# Editing a minibinder against a Pseudonocardiaceae hydrolase

Target, a hydrolase from Pseudonocardiaceae: MVLVRRGVVDVDVDRVGAGPPVVLLGSIAGGRRVWDPLADALLDRYRVLTLDLHGHGATPPWPGFRPQTLTDQVRLVHAVTAGSTERLGLVGHSFGGAVAMRAAVELGERVRALVLVEPTPFALLARAGHDDLFDAVCASRDRLAEGIAAGRPDEAARELTDHWLGPGHWDALPAERQASVVKGLRHRLAEFDAVTDPGLTLAEVATAEAPTLLIHSPDPLEPVRALVDVLGEARPDWERVELPGAGQWAPLTGAEELKPTISAFLDRHLGP

Starting binder: ERERERERIVLTIDEFRDDDDDDDEKREYLKINVTIENDKGVRKPTTLISFTRTKDDDGNTDLTVETETKR

The two are predicted to dock like this:
């Protein structure tokens, strides 16, 4: 065995409460505080860990020596759950949902409850007969990479925002929010790399042992709708719930039904 | 307000390769040394996580994970 690389990563985690651990994984857009209402609902029964993934909050970005994979992010989940064999829950939204799915495969029977809010493991579209939708996601990723490399991040941010959220959405953002989106584009590209990498397969999803709750909005984006359908076919035993305010870009804090729905699922399958 | 504890987790991620393995891009050997420190400077015992990961031709991952807590 020959050492070929050494990296050091400082990972930031908020921890509140006591009891069985529940790890919360989000996307870059919401910040860690979007989880506070859920953590507040859980802290009397659970030890809630809000983990900053690569490029989120105070955790350093992916270093970029190669395209990021979901496995690269899941190493942070292993780190925060190391040192015990405790059974645990995972709650993931959007990109954090894709990371949570990979983490549940790797942690196996330790994961007693997996909650996925519009997860984005887009590579599953290619392996499930939705190649046109997968190609469109990859094209969006490639246009983002091109715009960054060409030194036009403002134009890339506009194109990305309006492609995914609809025409005129970028111009409606306050200038401070526009600047924040531009500042985070390289991290967004790293997330696109991870969710378009074939690092999670339908065979792995089919054999995953975690009881799973799959939550989606009434009208998800087309590739997300296709993913929800692909997952429902692979795992008809998964609990599936449609909730307003569970969308890709909606703040979790605005979804009043999300909190009691997730809490009830965790209580049934993880329980103190 | 509610009591929250921030933790800083320092990972040293060592990637290894077999000297004689011509097909080493299918195999990944990692050791992750995990040190946890709260915002008051209190340290938990160091944990070592060892990964061996292999992908097959269909992209499925065969993963071995071993965890050791040092005291």
């Amino acid at each position: 065995m020959v050492l070929v690389r050494r990296g050091v990563v400082d990972v930031d985690v908020d921890r509140v409460g006591a009891g069985p651990p529940v790890v919360l994984l989000g996307s870059i857009a919401g910040g860690r505080r979007v989880w506070d209402p859920l953590a507040d609902a859980l802290l009397d029964r659970y030890r809630v860990l809000t983990l900053d993934l690569h490029g989120h909050g105070a955790t350093p970005p992916w270093p970029g020596f190669r395209p990021q994979t979901l496995t690269d992010q899941v190493r942070l989940v292993h780190a925060v759950t190391a040192g015990s064999t405790e059974r645990l829950g995972l709650v993931g939204h959007s990109f954090g949902g894709a990371v949570a799915m990979r983490a549940a495969v790797e942690l196996g029977e330790r994961v007693r409850a997996l909650v996925l809010v519009e997860p984005t493991p887009f590579a599953l579209l290619a392996r499930a007969g939705h190649d046109d939708l997968f190609d469109a996601v990859c094209a969006s990723r490639d246009r983002l990479a091109e715009g960054i490399a060409a030194g036009r991040p403002d134009e890339a941010a506009r194109e990305l925002t309006d492609h995914w959220l609809g025409p005129g959405h970028w111009d409606a953002l306050p200038a401070e929010r526009q600047a924040s989106v531009v500042k985070g584009l390289r991290h967004r590209l790293a997330e696109f790399d991870a969710v378009t990498d074939p690092g999670l397969t339908l065979a792995e999803v089919a054999t995953a042992e975690a009881p799973t709750l799959l939550i989606h909005s009434p009208d998800p984006l087309e590739p997300v709708r296709a993913l929800v359908d692909v997952l429902g076919e692979a795992r008809p035993d998964w609990e599936r719930v449609e909730l307003p305010g569970a969308g890709q870009w909606a703040p979790l804090t605005g979804a009043e039904e999300l909190k009691p729905t997730i809490s009830a699922f965790l209580d049934r399958h993880l329980g103190p | 307000e509610r009591e929250r504890e921030r933790e800083r987790i320092v990972l040293t991620i060592d990637e290894f390769r077999d000297d004689d393995d011509d097909d080493d891009e299918k195999r990944e050997y990692l050791k992750i040394n995990v040190t946890i420190e709260n915002d008051k400077g209190v340290r938990k015992p160091t944990t070592l996580i060892s990964f061996t990961r292999t992908k097959d031709d269909d992209g499925n991952t065969d993963l071995t994970v071993e965890t050791e807590t040092k005291r």

All structures and binding outcomes described here were computed, not measured.

## E5I/D14K/E15F

In the binder's first strand, Glu5 paired its backbone with target Arg15, while Asp14 and Glu15 formed salt bridges with target Arg6 and Arg5, respectively. According to the model, E5I/D14K/E15F likely diminished binding. The variant could not be placed reliably, perhaps because it removed acids facing arginines, and the starting design remained the current lead.

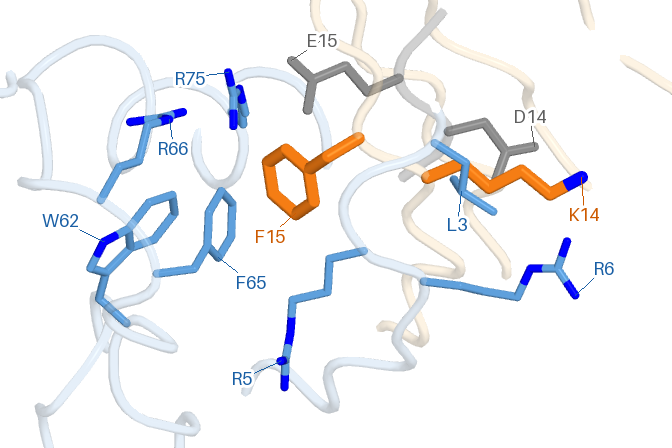
E15F and D14K near target Leu3, Arg5 and Arg6, with old side chains gray, new ones orange and target residues blue. Here and below, any dashes link polar atoms that lie close in one sampled model; the text goes by what most predictions agree on, which may be fewer bonds.

## R6K/K55N/N60G

Binder Arg6 formed a salt bridge with target Asp12; in later strands, Lys55 bridged to target Asp197 and Asn60 hydrogen-bonded to target Thr201. After R6K/K55N/N60G, the binder was predicted to lose affinity relative to the current lead. Its position became uncertain, leaving the loss of polar contacts a possible but unconfirmed cause.

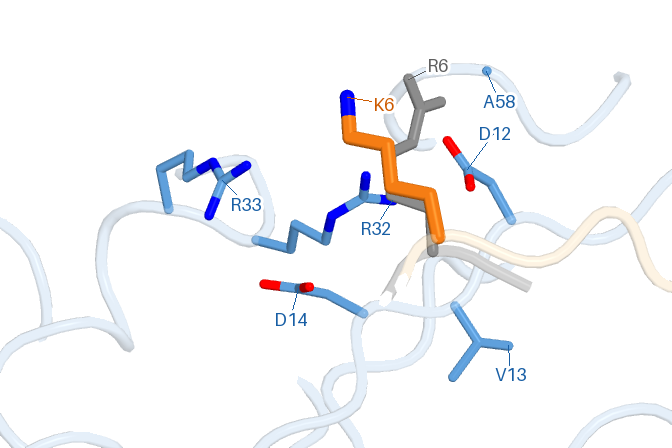
R6K near target Asp12, Asp14 and Arg32.

## E3K/D18L/T47E

The binder's loop residues Glu3 and Asp18 only grazed the target, whereas third-strand Thr47 rested on target Ala82. E3K/D18L/T47E rendered the binder much less potent in the prediction. No dependable complex emerged, though a charged glutamate may have been ill suited to the alanine's nonpolar surface.

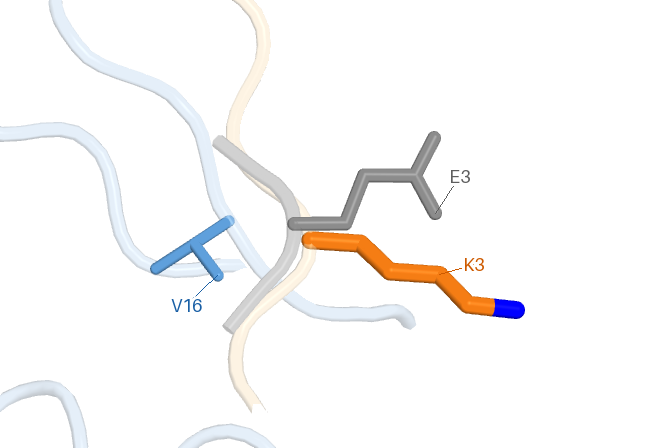
E3K beside target Val16.

## E5I/I9V/T47V

Binder Glu5 and Ile9 paired with the backbone of target Arg15 and Val11, and Ile9 also contacted target Val13 and Val80. Binder Thr47 lay against target Ala82. Applied to the current lead, E5I/I9V/T47V was predicted to favor binding and was carried forward.

The backbone pairing persisted, binder Val9 kept the contact with target Val80, and Val47 stayed on target Ala82. Binder Leu11 now reached target Leu76, while hydrogen bonds to target Thr201 and Glu204 disappeared. Strand-favoring, nonpolar side chains plausibly suited these sites, and E5I alone was unlikely to explain the earlier loss.

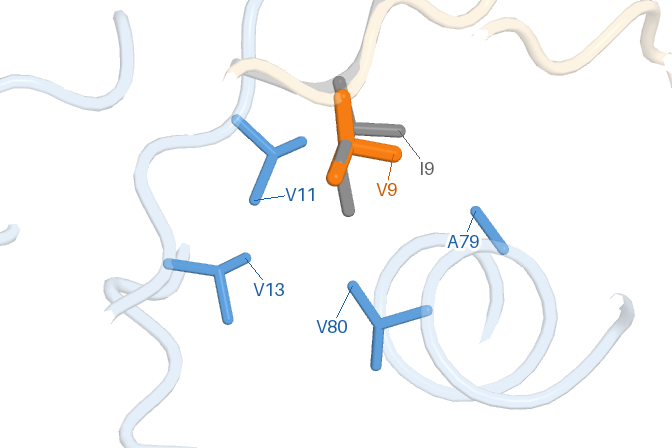
I9V among target Val11, Val13, Ala79 and Val80.

## R8V/F51W/L63K

Binder Arg8 formed a salt bridge with target Asp10. Phe51 and Leu63, in the binder's third and fourth strands, lay against target His78 and Glu106, respectively. The predicted effect of R8V/F51W/L63K on affinity was strongly detrimental. Without a reliable complex, the removed charge pair could not be separated from possible crowding by tryptophan.

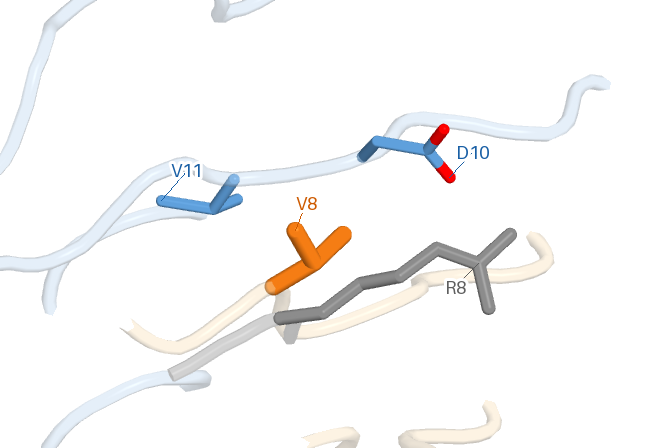
R8V beside target Asp10 and Val11.

## V10P/D19E/F51W

Binder Val10 brushed target Val8 to Asp10, loop residue Asp19 brushed target Val2, and Phe51 contacted target His78. The model indicated that V10P/D19E/F51W likely weakened binding greatly. The binder found no convincing position. Proline lacks an amide hydrogen and may have distorted the pairing strand, although tryptophan was again a suspect.

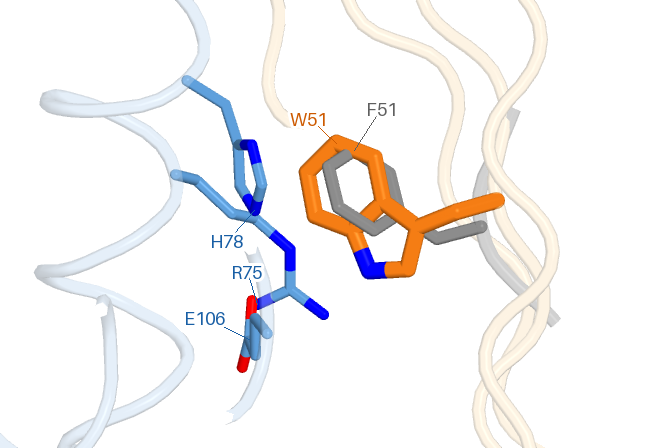
F51W near target Arg75, His78 and Glu106.

## T12N/I13E/Y29I

Binder Thr12 lightly touched target Gly7 and Val8, Ile13 paired with the backbone of target Gly7, and second-strand Tyr29 rested on target Met1. After T12N/I13E/Y29I, the binder showed a computed gain in affinity over the current lead and replaced it.

Binder Glu13 retained the backbone bond, packed against target Gly7 and added a salt bridge to target Arg5. Binder Asn12 remained peripheral, and Ile29 still met target Met1. The new charge pair was the most visible explanation, though it was not tested alone.

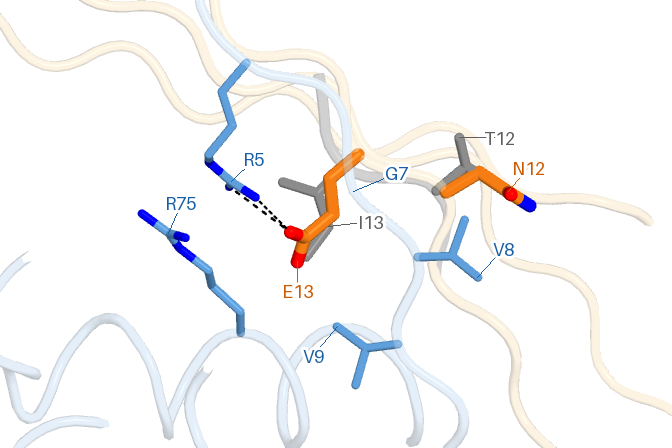
I13E and T12N near target Arg5, Gly7, Val8 and Arg75.

## I5E/E15R/I29Y

Binder Ile5 paired with target Arg15, Glu15 held target Arg5 through both backbone and side chain, and Ile29 contacted target Met1. I5E/E15R/I29Y was predicted to render the binder far less potent, and no trustworthy complex resulted. Two edits restored starting residues, so suspicion fell on E15R, which likely exchanged attraction to target Arg5 for repulsion.

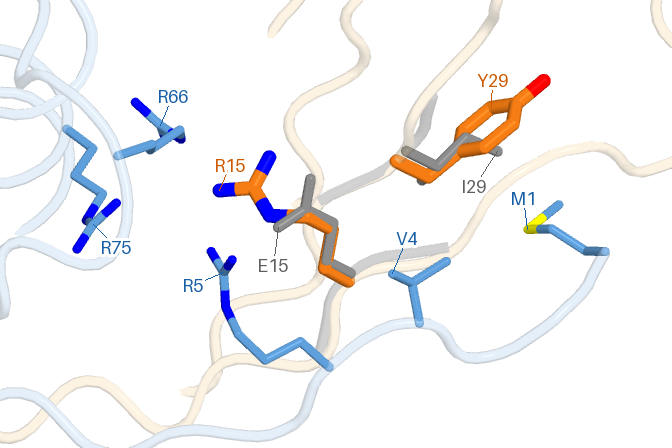
E15R and I29Y near target Met1, Val4 and Arg5.

## F16S/R17I/I29L

At the end of the binder's first strand, Phe16 covered target Met1, Val2 and Leu3, while Arg17 paired with target Val2 and touched target Val4. Binder Ile29 also met target Met1. Applied to the current lead, F16S/R17I/I29L strongly disfavored modelled binding.

Binder Ser16 and Ile17 made only glancing contact, Leu29 lost steady contact, and the bridge from binder Glu13 to target Arg5 disappeared. Serine was probably too small and polar to cover this hydrophobic patch, which may have loosened the adjoining strand.

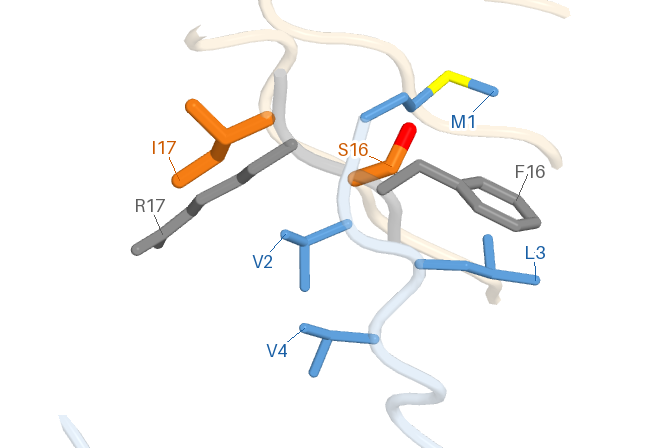
F16S and R17I along target Met1, Val2, Leu3 and Val4.

## R8E/L30A/I36H

Binder Arg8 bridged to target Asp10; in the second strand, Leu30 lay on target Arg75 and Ile36 skimmed target Ala79. The expected effect of R8E/L30A/I36H on affinity was severely detrimental. The placement was unreliable, but glutamate would plausibly repel the aspartate, and alanine would offer little packing surface.

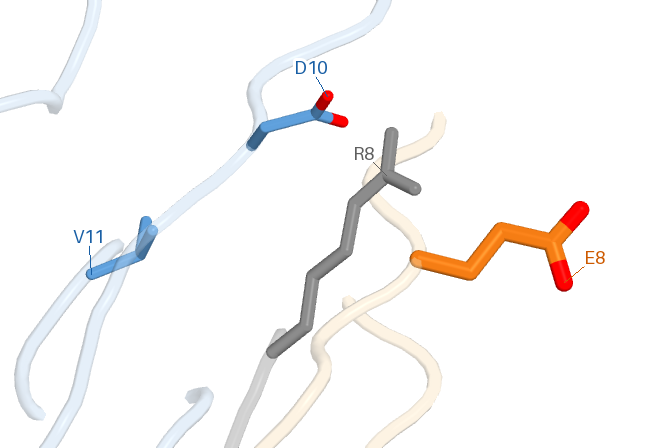
R8E, overlaid on the earlier design's pose, beside target Asp10 and Val11.

## R6M/L30K/I36F

Binder Arg6 sat near the like-charged target Arg32, Leu30 contacted target Arg75, and Ile36 lay at the margin of target Ala79. By the model's account, R6M/L30K/I36F likely reduced binding sharply, and the complex was poorly defined. Any relief of repulsion near target Arg32 may have been outweighed by placing lysine against target Arg75.

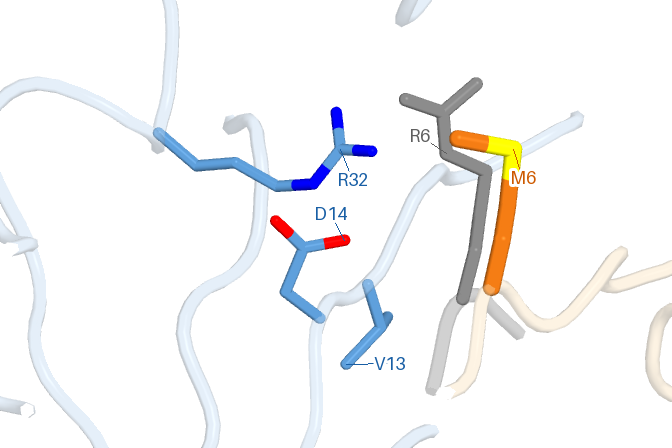
R6M, overlaid on the earlier design's pose, near target Val13, Asp14 and Arg32.

## I5Y/F51Y/L63R

Binder Ile5 paired with target Arg15, Phe51 lay across target Arg75 and His78, and Leu63 touched target Glu106. After I5Y/F51Y/L63R, the binder showed a large predicted loss in affinity and no settled position. As with lysine earlier, a positive charge facing target Glu106 brought no rescue. Both variants also enlarged binder Phe51, so the cause remained ambiguous.

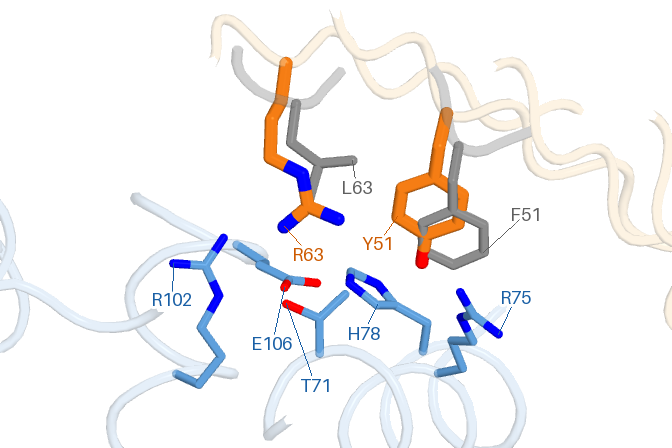
F51Y and L63R, overlaid on the earlier design's pose, near target Arg75, His78 and Glu106.

## R4F/F16H/L30Y

Arg4, in the binder's opening loop, bridged to target Asp36 and Asp40. Binder Phe16 covered the target's N-terminal residues, and Leu30 contacted target Arg75. R4F/F16H/L30Y rendered the binder much less potent in the model, with no credible placement. Removing the salt bridges and making the hydrophobic cover more polar could each have contributed.

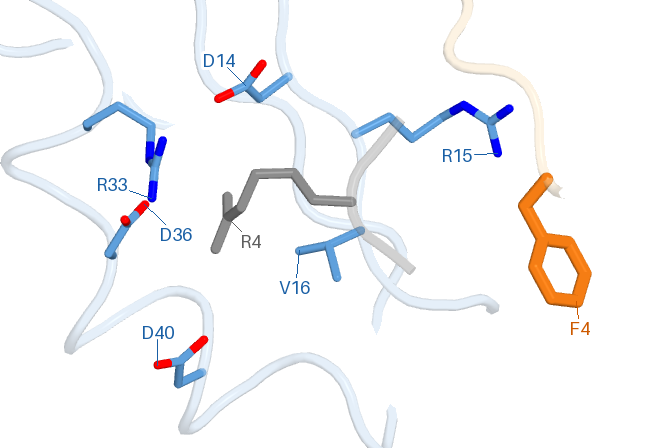
R4F, overlaid on the earlier design's pose, near target Arg33, Asp36 and Asp40.

## R6K/D19Y/R53Q

Binder Arg6 lay near target Arg32, Asp19 rested on target Val2, and third-strand Arg53 just reached target Thr71. Applied to the current lead, R6K/D19Y/R53Q was predicted to disfavor binding strongly.

Binder Lys6 only grazed target Val13 and Asp14, while Tyr19 and Gln53 made no lasting contact. Binder Glu13 gained a bridge to target Arg75, but packing on target Met1, Arg5 and Gly7 diminished, and binder Arg17 approached target Arg66. These mixed shifts did not clearly explain so large a loss.

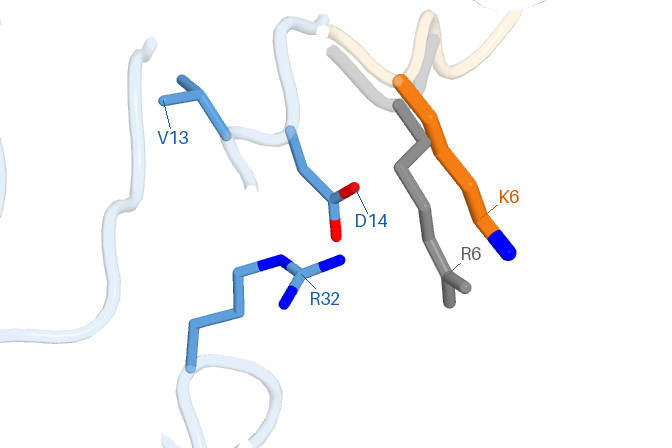
R6K near target Val13, Asp14 and Arg32.

## E1G/V10R/D14K

Binder Glu1 had no steady partner, Val10 brushed target Val8 to Asp10, and Asp14 touched target Leu3 while bridging to target Arg6. The predicted effect of E1G/V10R/D14K on affinity was beneficial, and all three edits were kept.

Binder Gly1 formed a backbone hydrogen bond with target Gly17, and Arg10 packed on target Val8 and bridged to target Asp10. Binder Lys14 stayed on target Leu3 but faced the like-charged target Arg6, a cost the new bonds may have outweighed. Its tolerance here pointed to E15F as the likelier cause of the first variant's loss.

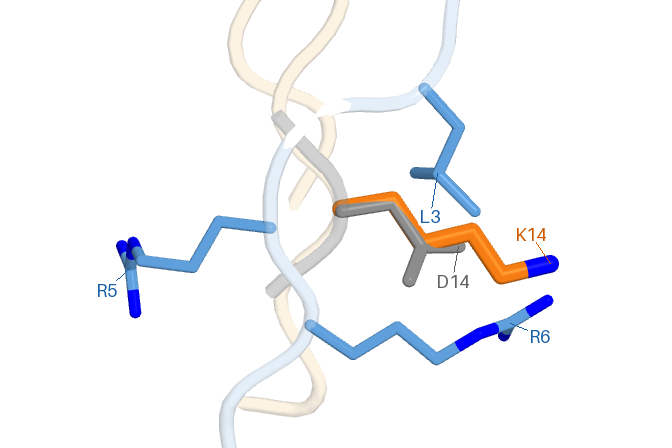
D14K near target Leu3, Arg5 and Arg6.

## The resulting design and the target's preferences

The best design combined E1G/E5I/I9V/V10R/T12N/I13E/D14K/Y29I/T47V. It had a confidently modelled interface and was predicted to bind far better than the starting binder.

Final binder: GRERIRERVRLNEKEFRDDDDDDDEKREILKINVTIENDKGVRKPTVLISFTRTKDDDGNTDLTVETETKR

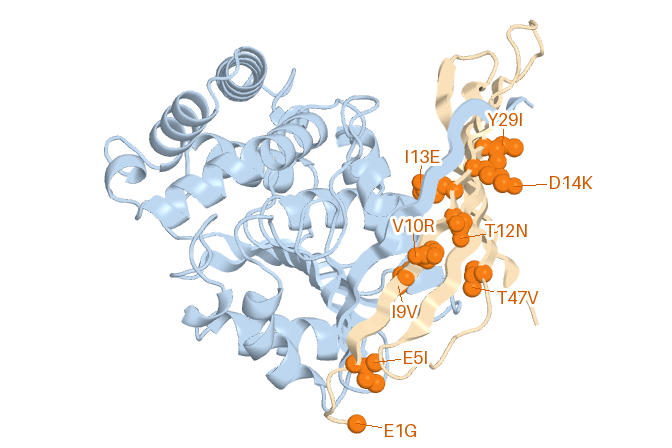
The whole final complex, with the target pale blue, the binder pale orange and side chains that differ from the start as orange spheres.

The predictions favored a long binder strand paired with the target's backbone from Val2 to Arg15, through the odd-numbered binder positions from 5 to 17. Along it, they favored complementary charges: glutamates at binder positions 13 and 15 facing target Arg5, and arginines at 8 and 10 facing target Asp10. Binder Arg4 added a bridge to target Asp36.

Nonpolar side chains were preferred on two target surfaces. Binder Phe16 and Ile29 covered the target's N-terminus, while Val9, Leu11, Val47, Ile49 and Phe51 lay along the target helix from Arg75 to Ala82.

The predictions argued against proline in the pairing strand, removing the charge of binder Arg8 or Glu15, polar replacements for Phe16, glutamate at 47 and larger rings at 51. Every variant that replaced binder Arg6, Leu30 or Leu63 also fared worse. Because edits always came in groups, each single-position preference remained an inference.